Editing a nanobody against the molybdopterin synthase catalytic subunit

The binder covered a surface of the molybdopterin synthase catalytic subunit from Pseudomonadota where helices meet strands and loops, and where aromatic side chains lie among charged ones. All structures and outcomes here were computed, and none was measured at the bench.

Target sequence: MDVRVQEEPFDAAAEYAAFRAADGRGATVMFTGTVRGHGADADIAAMTLEHYPAMTGKVLEDIVAEARARWPLKAVRVIHRHGRLTPGEEIVLVLTAADHRHDAFAAAQFLMDWLKTKAPFWKREETASGPRWVGAKSSDDEAAARWEK

Starting nanobody: EVQLQASGGGFVQPGGSLRLSCAASGYQRHTPTEGWFRQAPGKEREFVSAILWQFETPTYYADSVKGRFTISRDNSKNTVYLQMNSLRAEDTATYYCAPVMPWTSSRMPEDGTYWGQGTQVTVSS

Predicted structure:
Amino acid sequence: MDVRVQEEPFDAAAEYAAFRAADGRGATVMFTGTVRGHGADADIAAMTLEHYPAMTGKVLEDIVAEARARWPLKAVRVIHRHGRLTPGEEIVLVLTAADHRHDAFAAAQFLMDWLKTKAPFWKREETASGPRWVGAKSSDDEAAARWEK
Amino acid sequence: EVQLQASGGGFVQPGGSLRLSCAASGYQRHTPTEGWFRQAPGKEREFVSAILWQFETPTYYADSVKGRFTISRDNSKNTVYLQMNSLRAEDTATYYCAPVMPWTSSRMPEDGTYWGQGTQVTVSS
């Protein structure tokens, strides 16, 4: 239950409240990522994330399991959307809880760096000049690579 | 740019085995992540198996093939294999290998050339 992949919007405030009620101790970190109004070289009208459900959930569960193996987390929640999203919509929610803040922060950063590069989503942007598929960036790969051991 | 080529298909009787190969060529900046997908006539393409080296347990399987198929990688040959055992009639399909992550493809997932020609596996009595 640490991971949820869904097309529907999530309520980040409600998820945070439920997460805090279940844990009740230590440090909590919350991160949300949203669709920006512009891409690398053009404004975008929407972003679509495609995936294969039989694979996506398992991969995300393993990313979370790796975070739990590296840091002594009390709780973790990851919600990731798929499908068509417009600017301002929230794509992803990451919640971590630990006794100590440095563990909660490090795990949240690790989760986001790995979700951005290792979660099996294909990203397509709709721009004024038409749709385009978005490839990985070297800066994202570099951020994710610092967690390799 | 990375190019993936699937091979090793053929005709086999139920209960038989085949080994598929996915050879990568071209420059690769990222940890290789390859997956096997299949499509039978009139059906949607479905996930079969993937290998991701960043995890302690780097292999993933669709439930329909778990326990019968094994994915592996030979780094010296830059090749991913899919060992298919205990084959059944419902495994008959064209099998494709493709990047699991959208990080290096200049082709689109909806584009027929993204998947290539694939390799045919036919399981029949």
């Amino acid at each position: 239950m640490d991971v949820r992949v869904q097309e529907e919007p999530f309520d980040a405030a409600a998820e945070y409240a439920a997460f805090r009620a279940a844990d009740g101790r230590g440090a909590t970190v919350m991160f949300t990522g949203t669709v920006r109004g512009h891409g690398a070289d053009a404004d975008i009208a929407a972003m679509t994330l495609e995936h294969y459900p039989a694979m996506t959930g398992k991969v995300l569960e393993d990313i979370v399991a790796e975070a739990r193996a590296r840091w002594p987390l009390k709780a973790v929640r990851v919600i990731h959307r798929h499908g068509r999203l417009t600017p301002g919509e929230e794509i992803v929610l990451v919640l971590t809880a630990a006794d100590h803040r440095h563990d909660a922060f490090a795990a949240a950063q690790f989760l986001m760096d790995w979700l951005k590069t290792k979660a099996p989503f294909w990203k397509r942007e709709e721009t004024a000049s038409g749709p385009r598929w978005v490839g990985a960036k070297s800066s994202d790969d570099e951020a994710a690579a610092r967690w390799e051991k | 740019e990375v190019q993936l080529q699937a091979s090793g298909g053929g005709f086999v009787q139920p209960g038989g085995s085949l080994r598929l190969s996915c050879a990568a060529s071209g420059y690769q900046r990222h940890t290789p992540t390859e997956g096997w997908f299949r499509q039978a006539p009139g059906k949607e393409r479905e996930f079969v198996s993937a290998i991701l080296w960043q995890f302690e347990t780097p292999t993933y399987y669709a439930d329909s093939v778990k326990g019968r198929f094994t994915i592996s990688r030979d780094n010296s040959k830059n090749t991913v294999y899919l060992q298919m055992n205990s084959l059944r009639a419902e495994d008959t399909a064209t099998y494709y290998c493709a990047p699991v992550m959208p990080w290096t493809s200049s082709r689109m997932p909806e584009d027929g050339t993204y998947w290539g020609q694939g390799t045919q596996v036919t399981v029949s009595s």

Numbering runs sequentially along each chain and follows no antibody scheme. At the start, the nanobody's framework Phe37, Phe47 and Trp115 lay against target Tyr52, while its Tyr60, Tyr61 and Asp63 engaged the helix bearing target Lys58 and Asp62. CDR2 reached target Trp114 and Lys118, and CDR3 spread over target Trp122 and Trp133. The starting design served as the first running best.

Trial 1. In a word or two, the prediction for Pro99Leu with Pro102Thr was far worse. Both CDR3 prolines had been at target Trp122, Pro102 resting on it and Pro99 only grazing it. The variant had no reliable placement, perhaps because proline's ring had been restraining the loop.

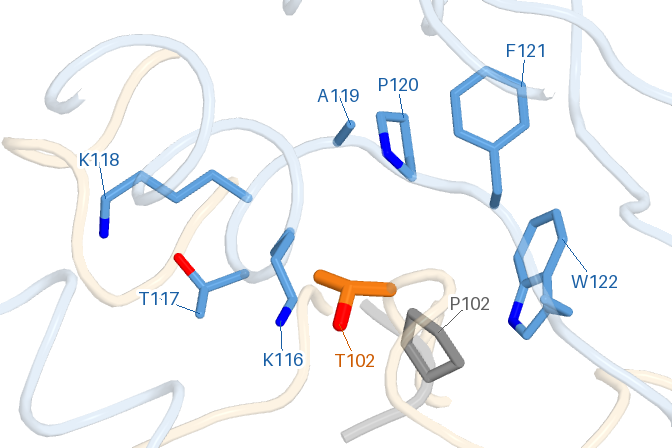
Pro102Thr near target Lys118, Phe121 and Trp122, with the old side chain gray, the new one orange and target residues blue. Throughout, dashed lines are the polar contacts of just the one model drawn; the text goes by what most predictions agree on, which may be fewer bonds.

Trial 2. Modelling His30Gly with Pro102Thr gave essentially unaltered binding. CDR1 lost its hydrogen bond to target Asp141, while Thr102 stayed against target Trp122 and added a backbone hydrogen bond with target Phe121. Threonine could evidently be accommodated here, casting suspicion on Pro99Leu in the previous trial.

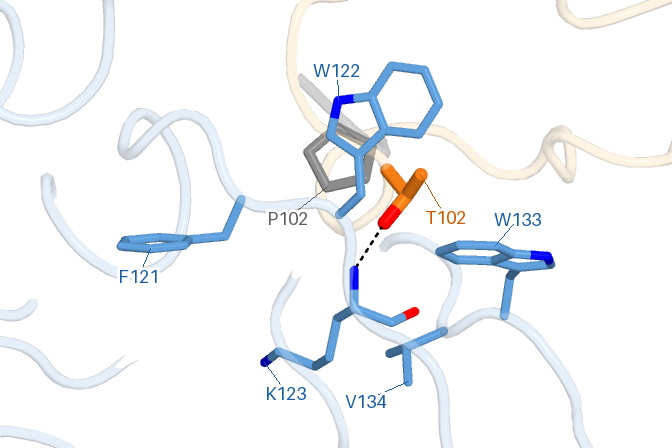
Pro102Thr beside target Phe121 and Trp122.

Trial 3. Binding-wise, the Gln54Leu and Pro109Asn variant was predicted to be about unchanged. In CDR2, Leu54 kept the glutamine's contact with target Lys118 and also reached target Ile63 and Trp114, suitable company for a hydrophobic side chain. In CDR3, Asn109 gave up the proline's contacts with target Trp122 and Trp133. Gain and loss may have cancelled.

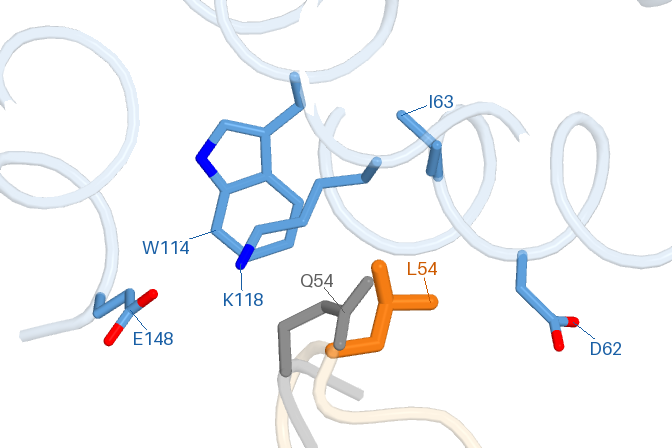
Gln54Leu among target Ile63, Trp114 and Lys118.

Trial 4. Under Ala50Trp and Met108Val, predicted affinity moved downward. Ala50 in CDR2 had just brushed target Met55, and Met108 in CDR3 had leaned on target Trp133. No dependable pose emerged, so crowding by the much larger tryptophan was only a possible cause.

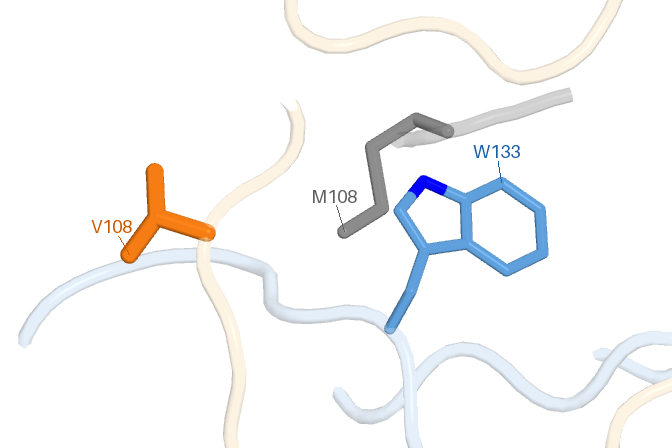
Met108Val beside target Trp133, with the variant laid onto the earlier design's pose.

Trial 5. With Leu52Ser, Phe55Met and Pro102Met swapped in, the nanobody ended up a far weaker predicted binder. Leu52 had touched target Val59, Phe55 target Ile63 and Trp114, and Pro102 target Trp122. Disturbing three nonpolar contacts together left no convincing complex and no way to apportion blame.

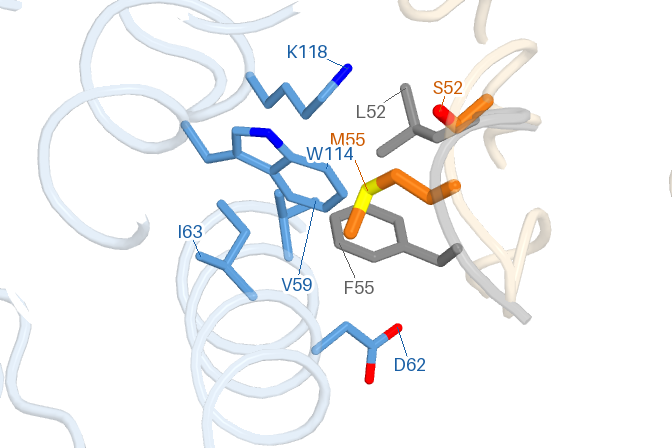
Phe55Met and Leu52Ser near target Val59, Ile63 and Trp114.

Trial 6. Pro109Leu with Tyr114Trp was, in a word, neutral in the prediction. Leu109 only skimmed target Trp133, where proline had lain against both it and target Trp122. The binder's new Trp114 replaced the tyrosine's hydrogen bond to target Trp122 with packing, and the pose shifted.

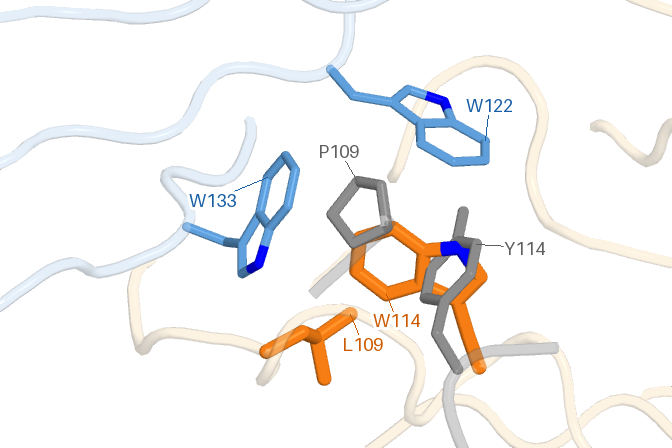
Pro109Leu and Tyr114Trp beside target Trp122 and Trp133, with the old binder laid onto the new pose.

Trial 7. For Pro58Arg with Met101Gly, the model returned greatly improved binding. Pro58 in CDR2 had made no lasting contact, but Arg58 formed salt bridges with target Asp62 and Glu66 and lay against target Trp114, despite the like charge of target Arg70 nearby. Gly101 gave up methionine's contact with target Lys118, which binder Leu52 picked up, and sat lightly along target residues 119 to 122. Charge pairing and a closer CDR3 fit were both plausible causes, but neither edit was tested alone. Both were carried forward in the new running best.

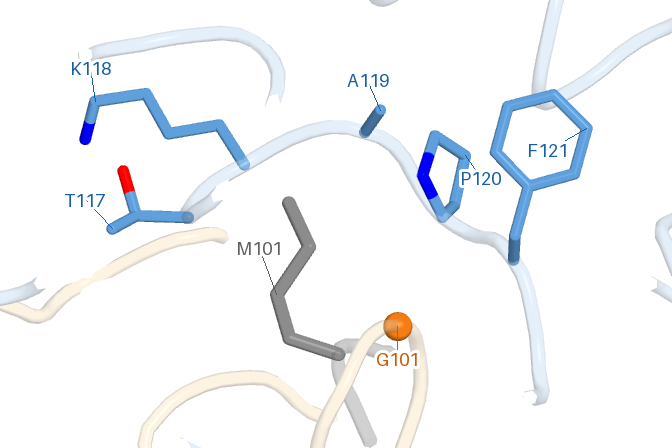
Met101Gly beside the target stretch from Thr117 to Phe121.

Trial 8. In predicted binding, the Pro99Phe, Ser105Met and Pro109Phe variant was impaired. Met105 and Phe109 both spread over target Trp122 and Trp133, but the backbone hydrogen bonds from Pro99 to target Trp122 and from Ser105 to target Trp133 disappeared. Added bulk apparently did not make up for a well-seated main chain.

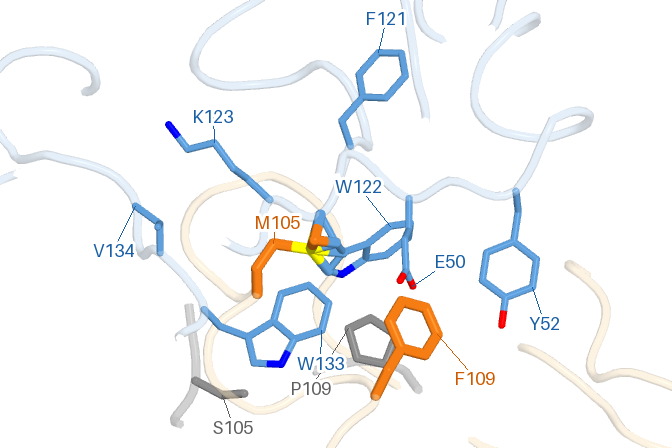
Ser105Met and Pro109Phe near target Glu50, Trp122 and Trp133, with the old binder laid onto the new pose.

Trial 9. Under Ser106Thr and Pro109Ser, computed affinity fell. Thr106 lost the serine's backbone hydrogen bond to target Trp133, and Ser109 lost the proline's contact with target Trp122. Binder Thr104 and Met108 also shed contacts, suggesting that this part of CDR3 had loosened.

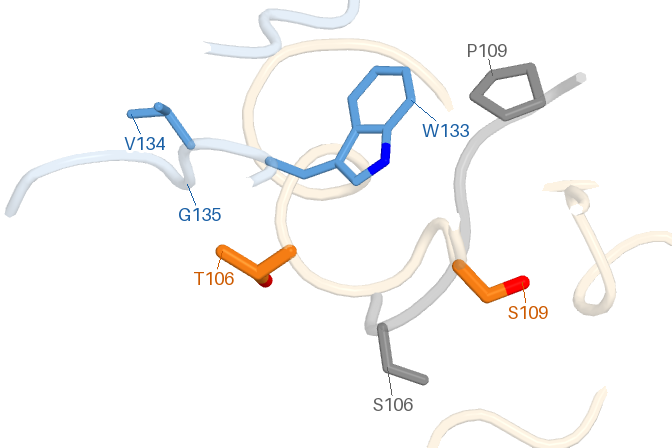
Ser106Thr and Pro109Ser near target Trp133, Val134 and Gly135, with the old binder laid onto the new pose.

Trial 10. Swapping in Phe55Ser, Glu56Gly and Pro109Ser made for a weaker predicted binder. Phe55 had lain against target Asp141, Ala145 and Glu148. Glu56, though close to target Glu66, had formed a salt bridge with target Arg70 and a backbone hydrogen bond to target Glu148. Neither small replacement held on to the target, and Ser109 again left target Trp122.

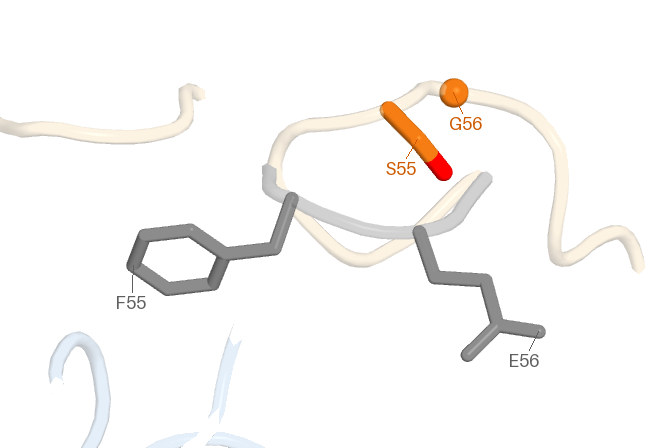
Phe55Ser and Glu56Gly, with the old binder laid onto the new pose and no target residue near enough to draw.

Trial 11. The computed verdict on Arg58Tyr, Val100Ile and Ser106Asn was far worse. Tyrosine could not reproduce the arginine's salt bridges to target Asp62 and Glu66. The other edits altered Val100, nestled among target Met55, Pro120 and Trp122, and Ser106, hydrogen-bonded to target Trp133. Without a credible pose, their effects could not be separated.

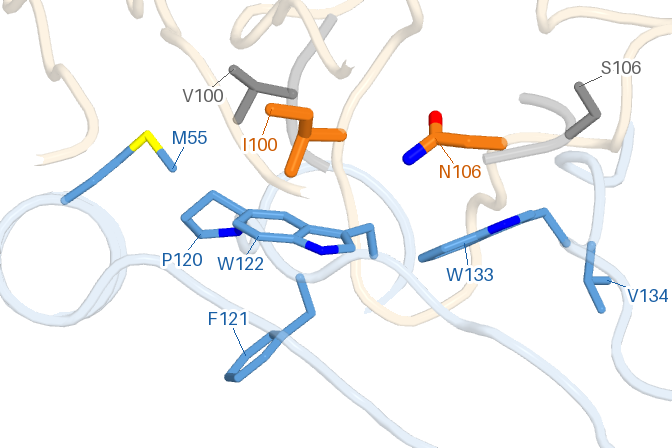
Val100Ile and Ser106Asn near target Met55, Pro120, Trp122 and Trp133.

Trial 12. The model's answer for Arg58Ile, Pro109Thr and Glu110Pro was severely impaired binding. Again no trustworthy pose was found. Glu110Pro removed a like charge near target Glu50, but it also constrained the backbone just as the neighbouring proline, which had rested on target Trp122, was taken away. Loss of Arg58's charge, shared with the previous trial, was a likely contributor.

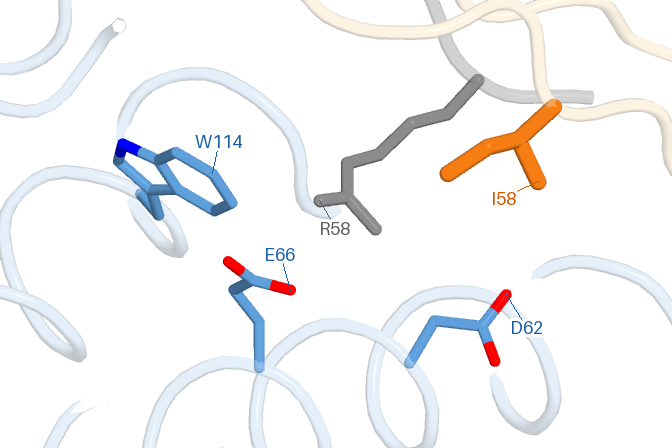
Arg58Ile facing target Asp62, Glu66 and Trp114.

Trial 13. Binding-wise, the Met108Gly, Gly112Tyr and Tyr114Phe variant was predicted to be improved. Gly108 surrendered methionine's packing on target Glu50, Arg124 and Trp133, and Tyr112, like the glycine before it, made no steady contact. Phe114 remained against target Trp122 without the tyrosine's hydrogen bond. The gains lay elsewhere: binder Arg45 met target Tyr52, Pro102 met target Gly135, and Thr104 hydrogen-bonded to that glycine's backbone. CDR3 may have resettled, though no single edit could be credited. All three entered the new running best.

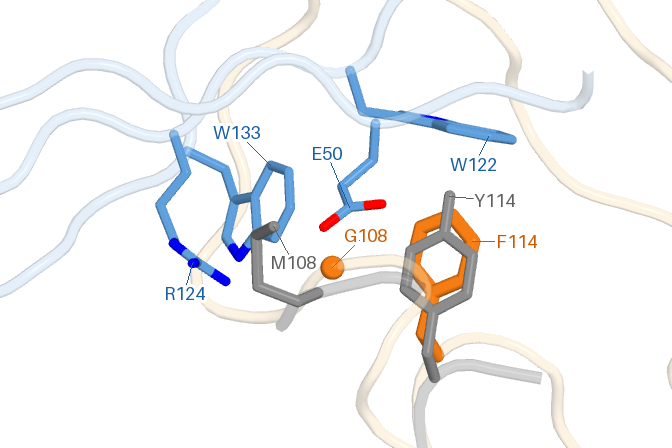
Met108Gly and Tyr114Phe near target Glu50, Trp122, Arg124 and Trp133.

Trial 14. Under Glu56Lys, Gly101Val and Ser105Met, modelled affinity dropped. Lys56 removed a like charge near target Glu66 and Glu148 but found no partner. Val101 reached target Lys118, as methionine once had, while its neighbours Val100 and Pro102 lost contact with target Pro120 and Ala136, hinting that a side chain here displaced the loop. Met105 again lacked the serine's backbone bond to target Trp133.

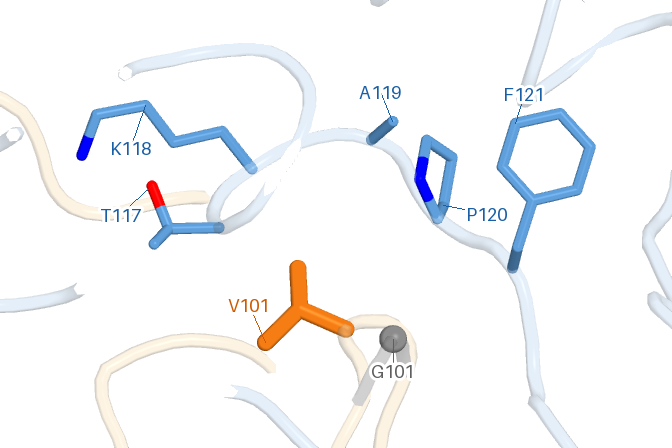
Gly101Val beside target Lys118, Ala119 and Pro120.

Trial 15. With Glu56Arg and Pro102Tyr in place, the design ended up a weaker binder in the model. Locally both looked attractive: Arg56 made a salt bridge with target Glu66, and Tyr102 kept the proline's contacts while reaching target Lys116 and Thr117. Binder Trp103 gained a backbone bond with target Gly135, but Thr104 and Ser105 lost their hydrogen bonds to target Gly135 and Trp133, which may have outweighed the gains.

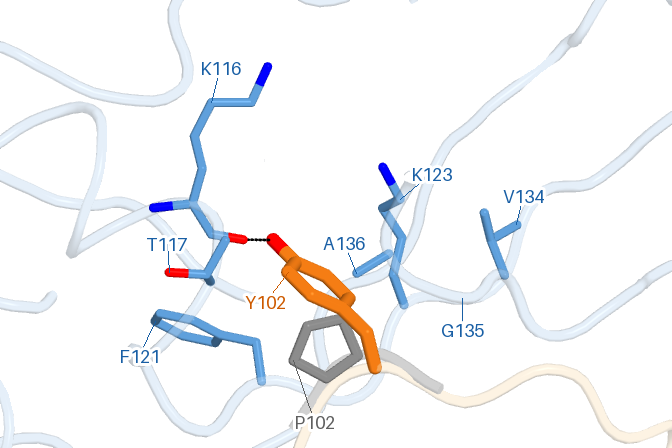
Pro102Tyr among target Lys116, Thr117, Gly135 and Ala136.

Trial 16. Summed up briefly, the prediction for Gly108Ser with Glu110Leu was far worse. Ser108 made fuller contact with target Trp133 than glycine had, while Leu110 left the glutamate's place on that ring for target Glu50 and Tyr52. Framework Arg45 and Phe47 lost target Tyr52, and Phe37 lost target Met55, suggesting that the leucine had intruded on the framework's patch.

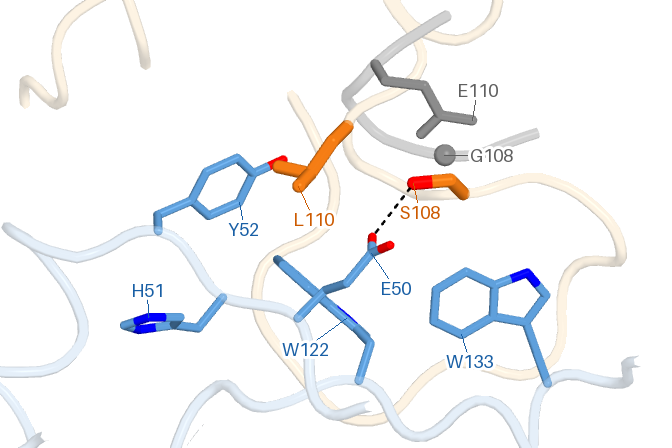
Glu110Leu and Gly108Ser near target Glu50, Tyr52 and Trp133, with the old binder laid onto the new pose.

Trial 17. Modelling Leu52Tyr with Gly108Ala gave sharply impaired binding. Leu52 had rested on target Lys118, and Gly108 had lightly touched target Trp133. Tyrosine may have been too bulky, or the remodelled CDR3 may have needed glycine's flexibility, but with no reliable pose the contacts could not decide.

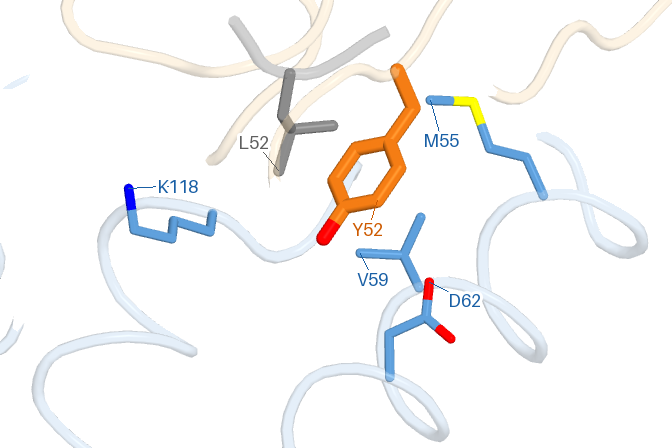
Leu52Tyr near target Met55, Val59, Asp62 and Lys118.

Trial 18. In computed binding, the Leu52Met, Ser106Phe and Glu110Asp variant was about unchanged. Flexible Met52 kept target Lys118 and added target Val59, while Phe106, like the serine, only grazed target Trp133. Asp110 stayed on that ring and gained a salt bridge with target Arg124. Loss of Ser105's backbone bond to target Trp133 may have offset these additions.

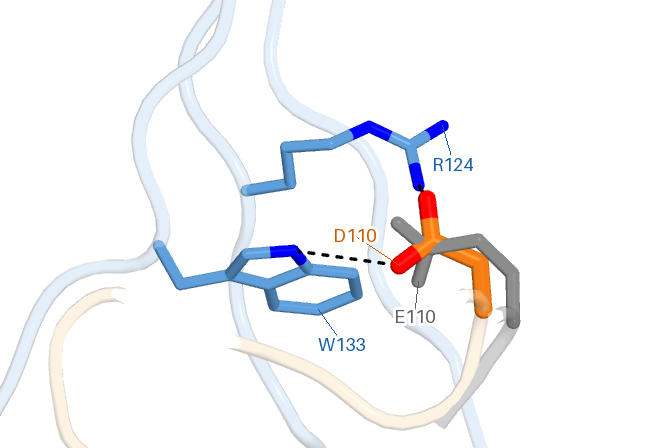
Glu110Asp beside target Arg124 and Trp133.

The best design overall came from trial 13 and carried Pro58Arg, Met101Gly, Met108Gly, Gly112Tyr and Tyr114Phe. Its interface was modelled with confidence, and its predicted binding was far better than at the start.

Final nanobody: EVQLQASGGGFVQPGGSLRLSCAASGYQRHTPTEGWFRQAPGKEREFVSAILWQFETRTYYADSVKGRFTISRDNSKNTVYLQMNSLRAEDTATYYCAPVGPWTSSRGPEDYTFWGQGTQVTVSS

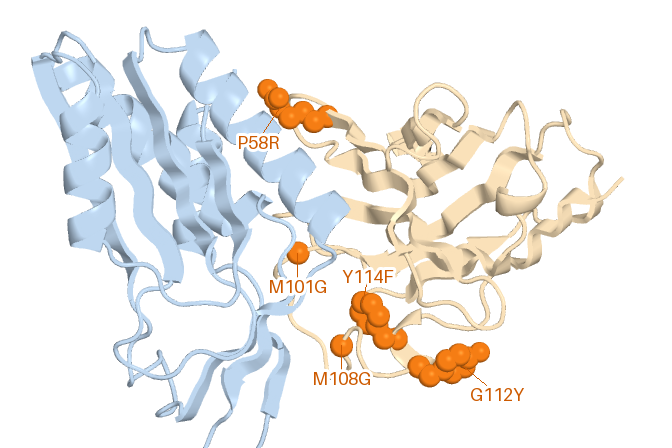
The whole final complex, with the target pale blue, the binder pale orange and side chains that differ from the start as orange spheres.

On this target, the predictions favored binder aromatics at 37, 47 and 115 around target Tyr52. Along the neighbouring helix they favored arginine at binder position 58 facing target Asp62 and Glu66, with binder Tyr60 on target Asp62 and binder Asp63 paired with target Lys58. Binder position 52 suited leucine or methionine against target Lys118.

In CDR3 they favored a close main-chain fit: Pro99 hydrogen-bonded to target Trp122, Thr104 to target Gly135 and Ser105 to target Trp133, with glycines at 101 and 108. Binder Val100, Pro109 and Phe114 supplied nonpolar cover for target Trp122, though Pro109 was replaceable in some combinations, and position 110 suited an acidic residue. Since edits always came in groups, these preferences remained inferences. The predictions argued against removing Arg58's charge, disturbing the framework at target Tyr52, and adding CDR3 bulk at the expense of backbone hydrogen bonds.